# Shaping a minibinder against TsaE

Our target is the tRNA threonylcarbamoyladenosine biosynthesis protein TsaE, from a Gammaproteobacteria bacterium: MTPGLQDRAAVFCARSVDGLTALGRTLGGALQEAVAGSPFLLLALDGELGAGKTTLAAATLAALGVRSRVTSPTYGLVHAHSFAIGGTGRKVEALHVDLYRLRHLAELDELGLEDGIQSTPAAASQVLLVEWFENARGRLGPPDLACRLKHAKRGRLVNLRAHSTPGARILRLLRGTAHSELQLLSE

We start from this 68-residue minibinder: SRSLVDQVLKIMKFFEKRAFGPRGADFMEILFEIFVRRLRENGVSPEEIEELKQKFAEMLKKVKKRIQ

Co-folded model of the target and the binder:
């Protein structure tokens, strides 16, 4: 059965960084499940500067299995992470890309690609996590899951929209996130 | 400058090696268009840009063959 319309959209209010981190942890866990059935997943992270895109990305990647420090690229366009999911041993490559930094090409002289990316890893699944995806809208087609963050009086609004069956399954799991600083506003 | 062109080429080769299926090819095209615009704004010569476009066209052919 294809999920209904409510499985395609959700809005959360994250009242603190802890609430946003809890959402990211659930998203990372959901991605661990989703990569088993989907060799490629595209996640879009959009929103105002400082709205929490990098915080959400960091929590998500950590829960997915990335062990290195995850920050917004200070000196890089692309951060590539290769790892195996605990429990299953499934090899995953996660690419974290910030399209906003492309607008400042003169700063690309400071770019570094991570060492050890000379060849394509033997990954079974790939996750592409793109900040500022709106710069690519209309050309890439819809992401499996889109996250749009906005500042709000009491934290951040996180608008989630699924555009694929894997995206809808991820979103269903996200709706079950329970944390005192995170509230589902789907009504 | 030449260092900016070399950096763009390095980034495009990184994505070429990581074929993401049809969506990967589309993503590479978007990135390349953005980079070409920025290279022009930074005074890179039309001749250097045309050489880069030819190299990119070869990369894109490789990616498209892999996903067929």

Let's look at the site. The target offers a broad hydrophobic surface, built from strand residues such as Phe40, Val78, Leu95 and Val97 together with nearby Leu102, Leu111 and Leu140. Charged groups, including Glu93, Arg139 and Asp144, lie around it. The binder covers this surface with its first two helices and the loop between them.

Every complex we discuss is a computed model, so every binding outcome is a prediction, not a measurement. Each mutant is made from the running best and compared with it.

## 1. F35E

F35E, placed in the starting design, shifts predicted binding very unfavorably. Phe35, on the binder's second helix, packs against target Leu102. With glutamate there, the model no longer settles on a reliable complex. The likely problem is that we have traded a large hydrophobic ring for a charge, which is costly to bury beside leucine. We keep the starting design.

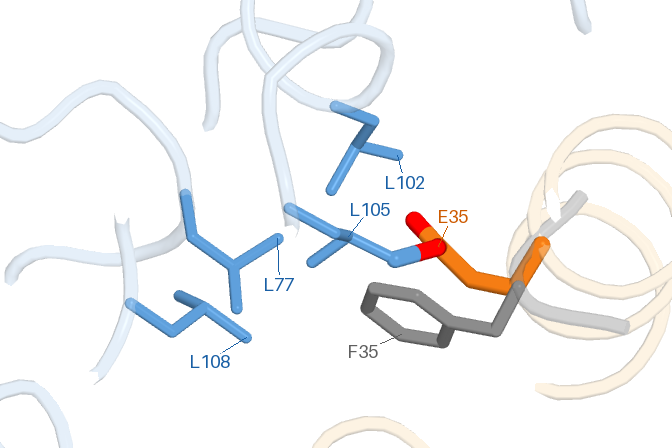
F35E near target Leu77, Leu102, Leu105 and Leu108, with the old side chain gray, the new one orange and target residues blue. Throughout, dashed lines are the polar contacts of just the one model drawn; the text counts only contacts that most of the models share.

## 2. S3R

In the S3R mutant, predicted recognition of the target is about equal to that of the running best. Ser3, just ahead of the first helix, has no lasting contact. Arginine reaches target Asp109, but only packs against it without forming a salt bridge. That peripheral touch seems worth little, and serine stays.

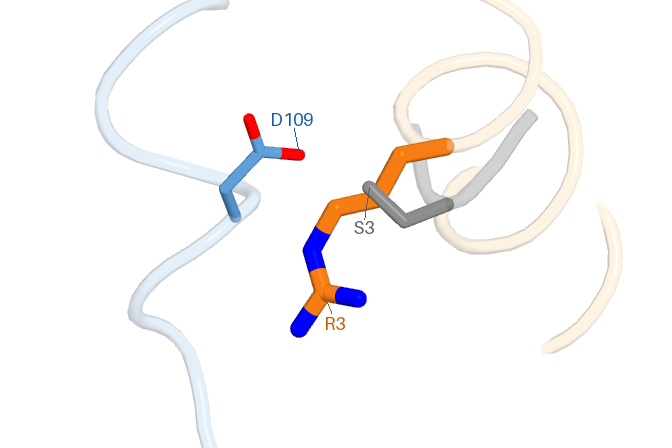
S3R beside target Asp109.

## 3. R23I, L31F and L39K

What happens to predicted binding with R23I, L31F and L39K is that it goes down. All three are on the second helix. Binder Arg23 packs on target Phe40 and Leu42, hydrogen-bonds to the Pro142 backbone and pairs with Asp144. Binder Leu31 grazes target Leu99 and Leu102, while Leu39 has no regular partner.

The mutant has no dependable placement on the target. Isoleucine cannot make arginine's polar bonds, which is one plausible cause, but we cannot separate the mutations. None is kept.

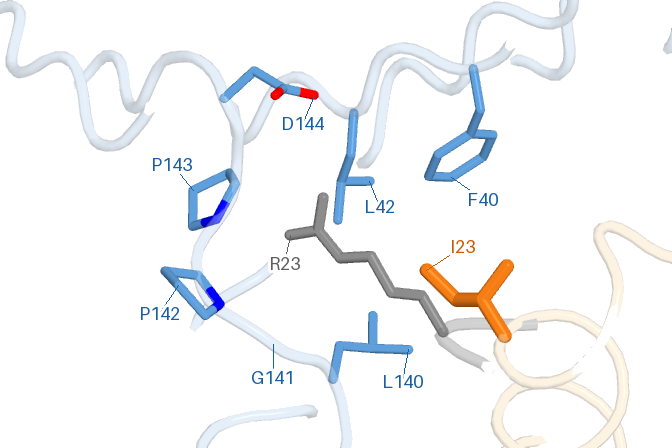
R23I among target Phe40, Leu42, Pro142 and Asp144.

## 4. R38V

The predicted affinity conferred by R38V roughly equals that of the running best. Arg38, on the second helix, lies against target Arg103, and valine does the same. Removing a positive charge beside another sounds helpful, but other contacts shuffle too: binder Leu4 gains target Leu105, while binder Ile34 loses Leu102. We see no net benefit and retain arginine.

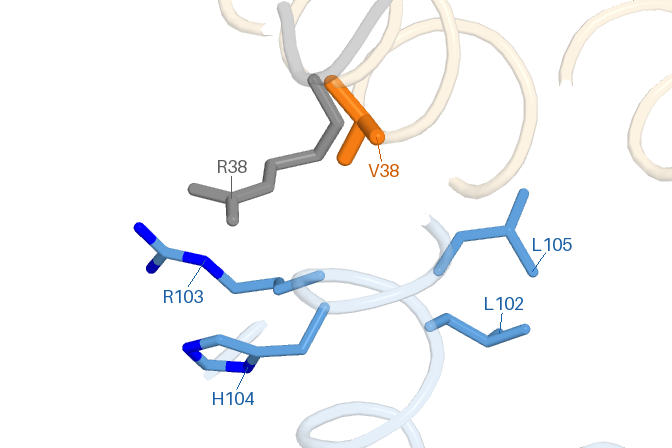
R38V near target Leu102, Arg103 and Leu105.

## 5. G24L

Here's what G24L does to this binder: it greatly raises predicted affinity. Gly24, early in the second helix, has no side chain to offer. Leucine packs against target Phe40 and Leu95, while binder Phe20 gives up those same partners and Gln126. Binder Arg18 also gains a hydrogen bond to the target's Gly116 backbone.

Leucine probably fills this hydrophobic space better than the loop did, and it generally stabilizes a helix more than glycine does. This mutant becomes the running best.

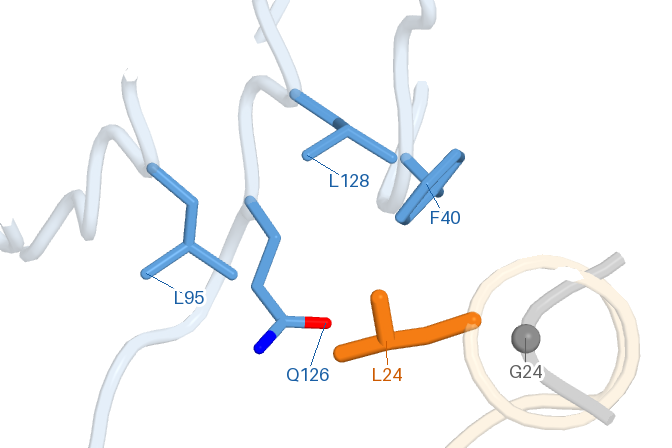
G24L with target Phe40, Leu95, Gln126 and Leu128.

## 6. K10R, R23Q and F27E

K10R, R23Q and F27E, placed together in the running best, shift predicted binding sharply for the worse. The binder also docks differently. On the first helix, Lys10 only brushes target Glu110 and Leu113, whereas Arg10 pairs with Glu93 and packs on Ile117. On the second, Gln23 loses arginine's contacts with target Phe40 and Asp144. Glu27 gives up phenylalanine's packing on Leu128 and Leu140, and merely skims Arg139.

I suspect the charge introduced into a hydrophobic patch, though no mutation is isolated here. Notice that a new salt bridge does not rescue the design. We discard all three.

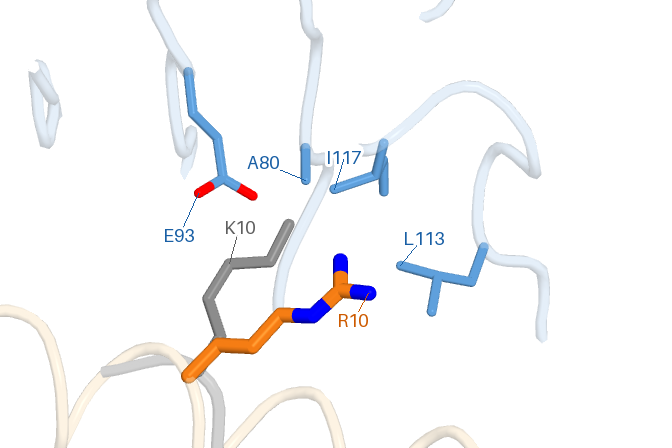
K10R with target Ala80, Glu93, Leu113 and Ile117, the old binder overlaid on the new pose.

## 7. D26Q

In the D26Q mutant, modeled recognition is essentially that of the running best. Asp26, on the second helix, only just reaches target Leu140. The longer, neutral glutamine packs against it, but apparently adds too little to matter. Aspartate stays.

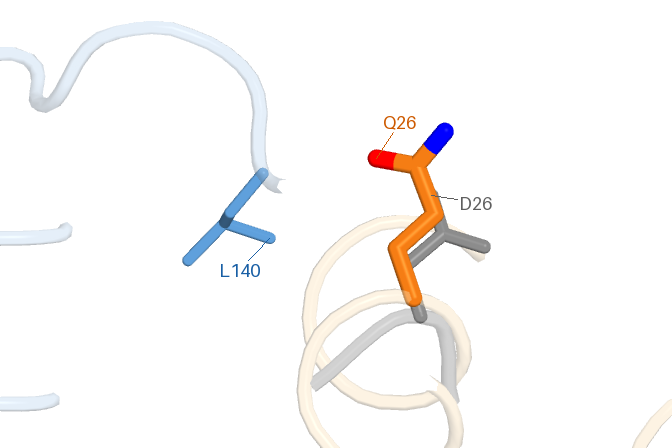
D26Q beside target Leu140.

## 8. F14W

With F14W, predicted binding goes down. Phe14, on the first helix, sits against target Val78, Ala80, Leu95, Leu113 and Gly116. Tryptophan keeps these partners except Gly116. Elsewhere, binder Leu4 loses target Leu105, while the second helix picks up contacts.

These changes do not clearly explain the drop. Perhaps the larger ring fits less comfortably in a space that phenylalanine already fills. We keep Phe14.

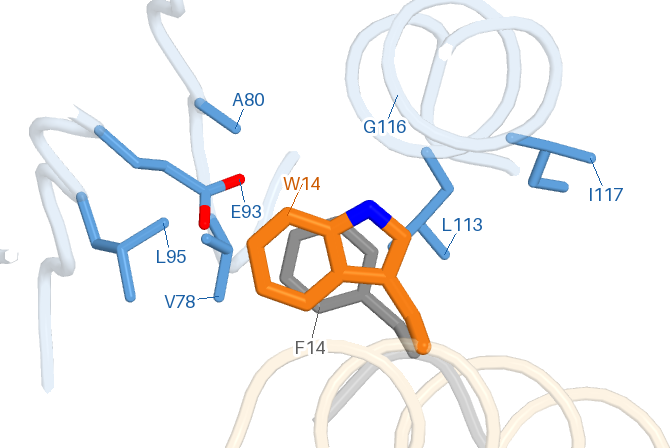
F14W among target Val78, Ala80, Leu95, Leu113 and Gly116.

## 9. R18S

The predicted affinity conferred by R18S trails that of the running best by a wide margin. Arg18, near the end of the first helix, forms a salt bridge with target Glu93 and hydrogen-bonds to the Gly116 backbone. Its own backbone bonds to Gln126.

With serine, no convincing complex emerges. A short, neutral side chain presumably cannot span these polar partners, so arginine stays.

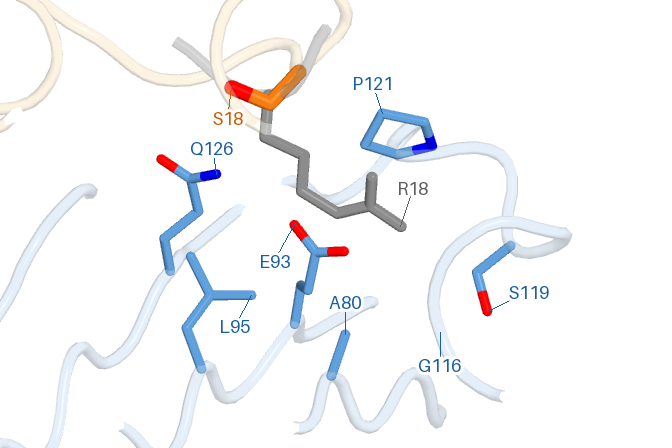
R18S near target Glu93, Gly116 and Gln126, the mutant overlaid on the earlier design's pose.

## 10. G21H

Here's what G21H does: it raises predicted affinity. Gly21, in the connecting loop, makes no persistent contact, whereas histidine packs against target Phe40. Binder Phe20 also gains target Ala122 and binder Arg23 gains Leu42, although Arg18 loses its bond to Gly116.

A partly polar ring plausibly suits the edge of a hydrophobic patch, covering Phe40 while tolerating water. We carry His21 forward alongside Leu24.

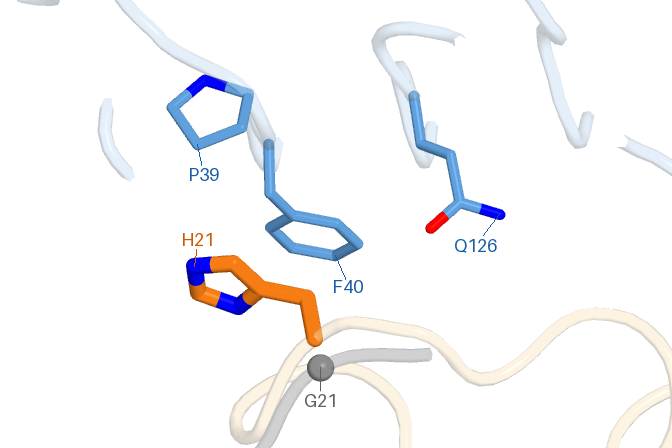
G21H with target Pro39, Phe40 and Gln126.

## 11. F14I

F14I, when placed in the running best, unfavorably shifts predicted binding. Phenylalanine reaches from the first helix to target Val78, Ala80, Leu95 and Leu113, but isoleucine retains only Val78. A new contact between binder Leu4 and target Ala106 does not compensate.

Both a larger and a smaller hydrophobic residue have now fared worse, suggesting that this pocket selects for size and shape. Phe14 remains.

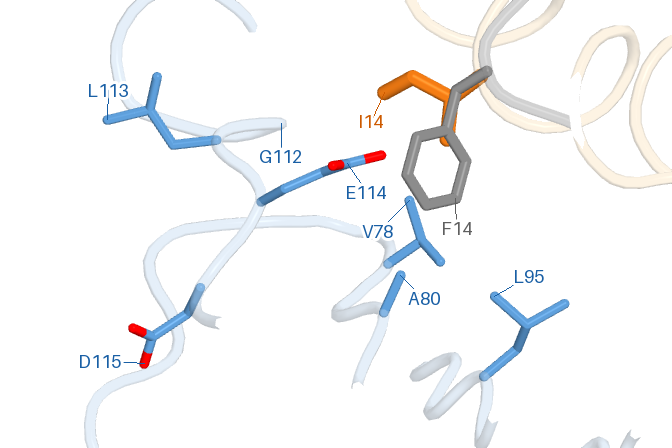
F14I among target Val78, Ala80, Leu95 and Leu113.

## 12. E33Q

In the E33Q mutant, predicted recognition is level with the running best. Glu33, on the second helix, forms a salt bridge with target Arg139, and glutamine loses that contact altogether. Meanwhile, binder Phe27 swaps target Val130 for Leu99. The bridge may be worth little because water competes for both charges. We leave glutamate in place.

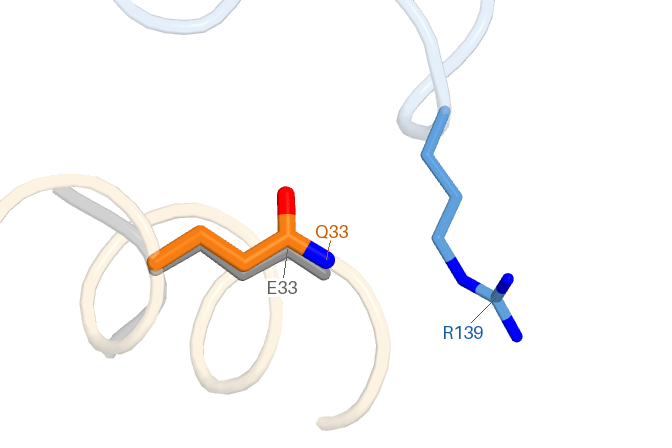
E33Q beside target Arg139.

## 13. I30F

What happens to predicted binding with I30F is that it stays put. On the second helix, both side chains pack against target Ala136, Arg139 and Leu140. Binder Gln7 gains a hydrogen bond to the target's Leu108 backbone, but Phe27 loses target Val130 and Phe35 loses Leu77. The ring seems to fit without bringing a net gain, so we do not adopt it here.

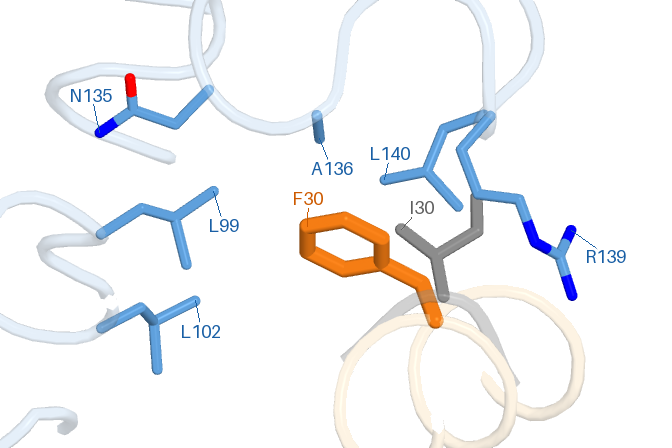
I30F against target Ala136, Arg139 and Leu140.

## 14. F20R

The predicted affinity conferred by F20R about matches that of the running best. In the loop, Phe20 touches target Ala122. Arginine keeps that contact, adds Gln126 and forms a salt bridge with Glu93. Binder Arg18 already pairs with that glutamate, which may limit the value of another positive charge. The running best is unchanged.

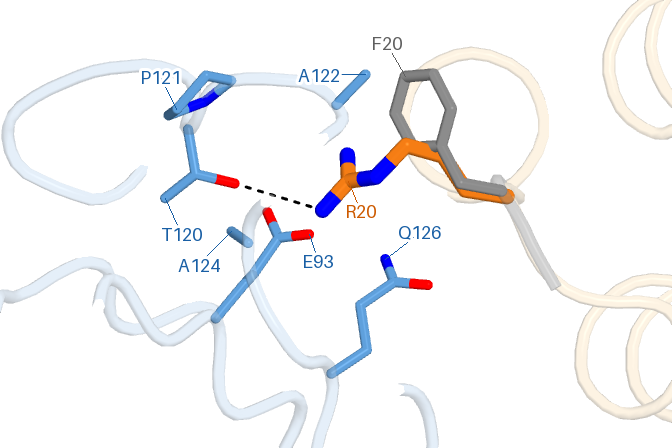
F20R near target Glu93, Ala122 and Gln126.

## 15. N42Y

Here's what N42Y does: it leaves predicted affinity about unchanged. Asn42, at the far end of the second helix, lightly brushes target Leu105. Tyrosine packs on both Leu105 and Ala106, but this extra coverage at the rim apparently contributes little. Asparagine stays.

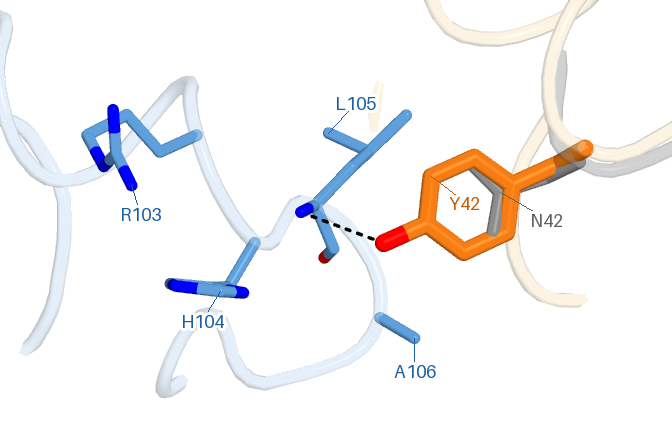
N42Y beside target Leu105 and Ala106.

## 16. F20R, I30F and I34E

F20R, I30F and I34E, placed together in the running best, favorably shift predicted binding. In the loop, Arg20 trades phenylalanine's contact with target Ala122 for a salt bridge with Glu93, a hydrogen bond to the Ala124 backbone and packing on Gln126. On the second helix, Phe30 adds target Leu99 and Asn135 to isoleucine's partners. Glu34 retains isoleucine's contact with Leu102 and adds a salt bridge with Arg139.

The first helix adjusts too. Binder Gln7 engages target Glu110 and Leu111, Ile11 loses Leu77, and Arg18 leaves Glu93 and now pairs with Asp115.

F20R and I30F were each neutral alone, but I34E was never tried alone, so the gain could come from it or from the combination. We keep all three.

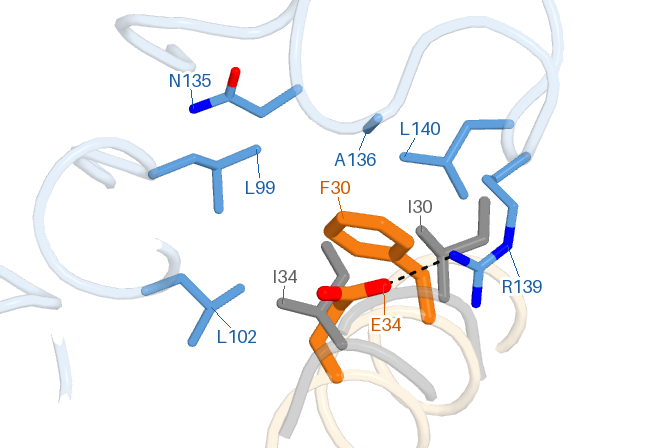
I30F and I34E with target Leu99, Leu102, Asn135, Ala136, Arg139 and Leu140.

## The overall best design

The best design carries F20R, G21H, G24L, I30F and I34E, and is predicted to bind far better than the start, with a confidently modeled interface: SRSLVDQVLKIMKFFEKRARHPRLADFMEFLFEEFVRRLRENGVSPEEIEELKQKFAEMLKKVKKRIQ

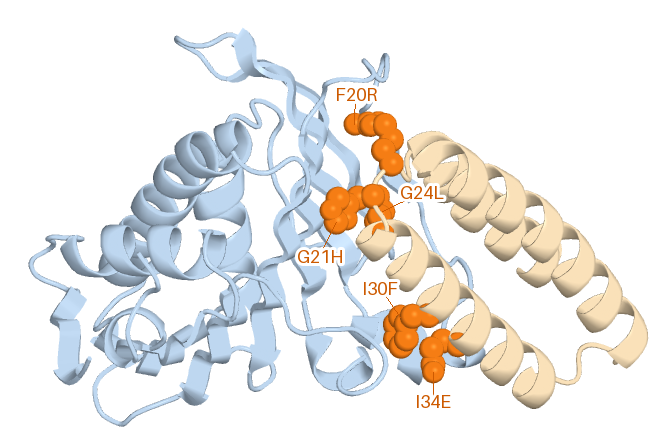
The whole final complex, with the target pale blue, the binder pale orange and side chains that differ from the start as orange spheres.

So what does this target want? The predictions favor a well-fitted hydrophobic center. That means binder Phe14 against target Val78, Ala80, Leu95 and Leu113, binder Leu24 against Phe40 and Leu95, and binder Phe35 against Leu77, Leu102 and Leu111. His21 adds a ring beside target Phe40. Binder Phe27 covers target Val97, Leu128 and Leu140, although it was only changed in combination.

Around that center, the models favor long, charged side chains. Binder Arg18 matters even though its acidic partner changes, and Arg23, also only changed in combination, bonds to the target's backbone at Gly141 and Pro142. Binder Arg20 facing target Glu93 and Glu34 facing Arg139 are favored as a set with Phe30.

The predictions argue against a negative charge at binder position 35 and probably 27, tryptophan or isoleucine at 14, serine at 18, and leaving glycine at 21 or 24. The single mutations at positions 3, 26, 33, 38 and 42 make little predicted difference, so an extra contact at the rim is not enough by itself. The clearest predicted gains come from placing side chains against the target's hydrophobic surface around Phe40.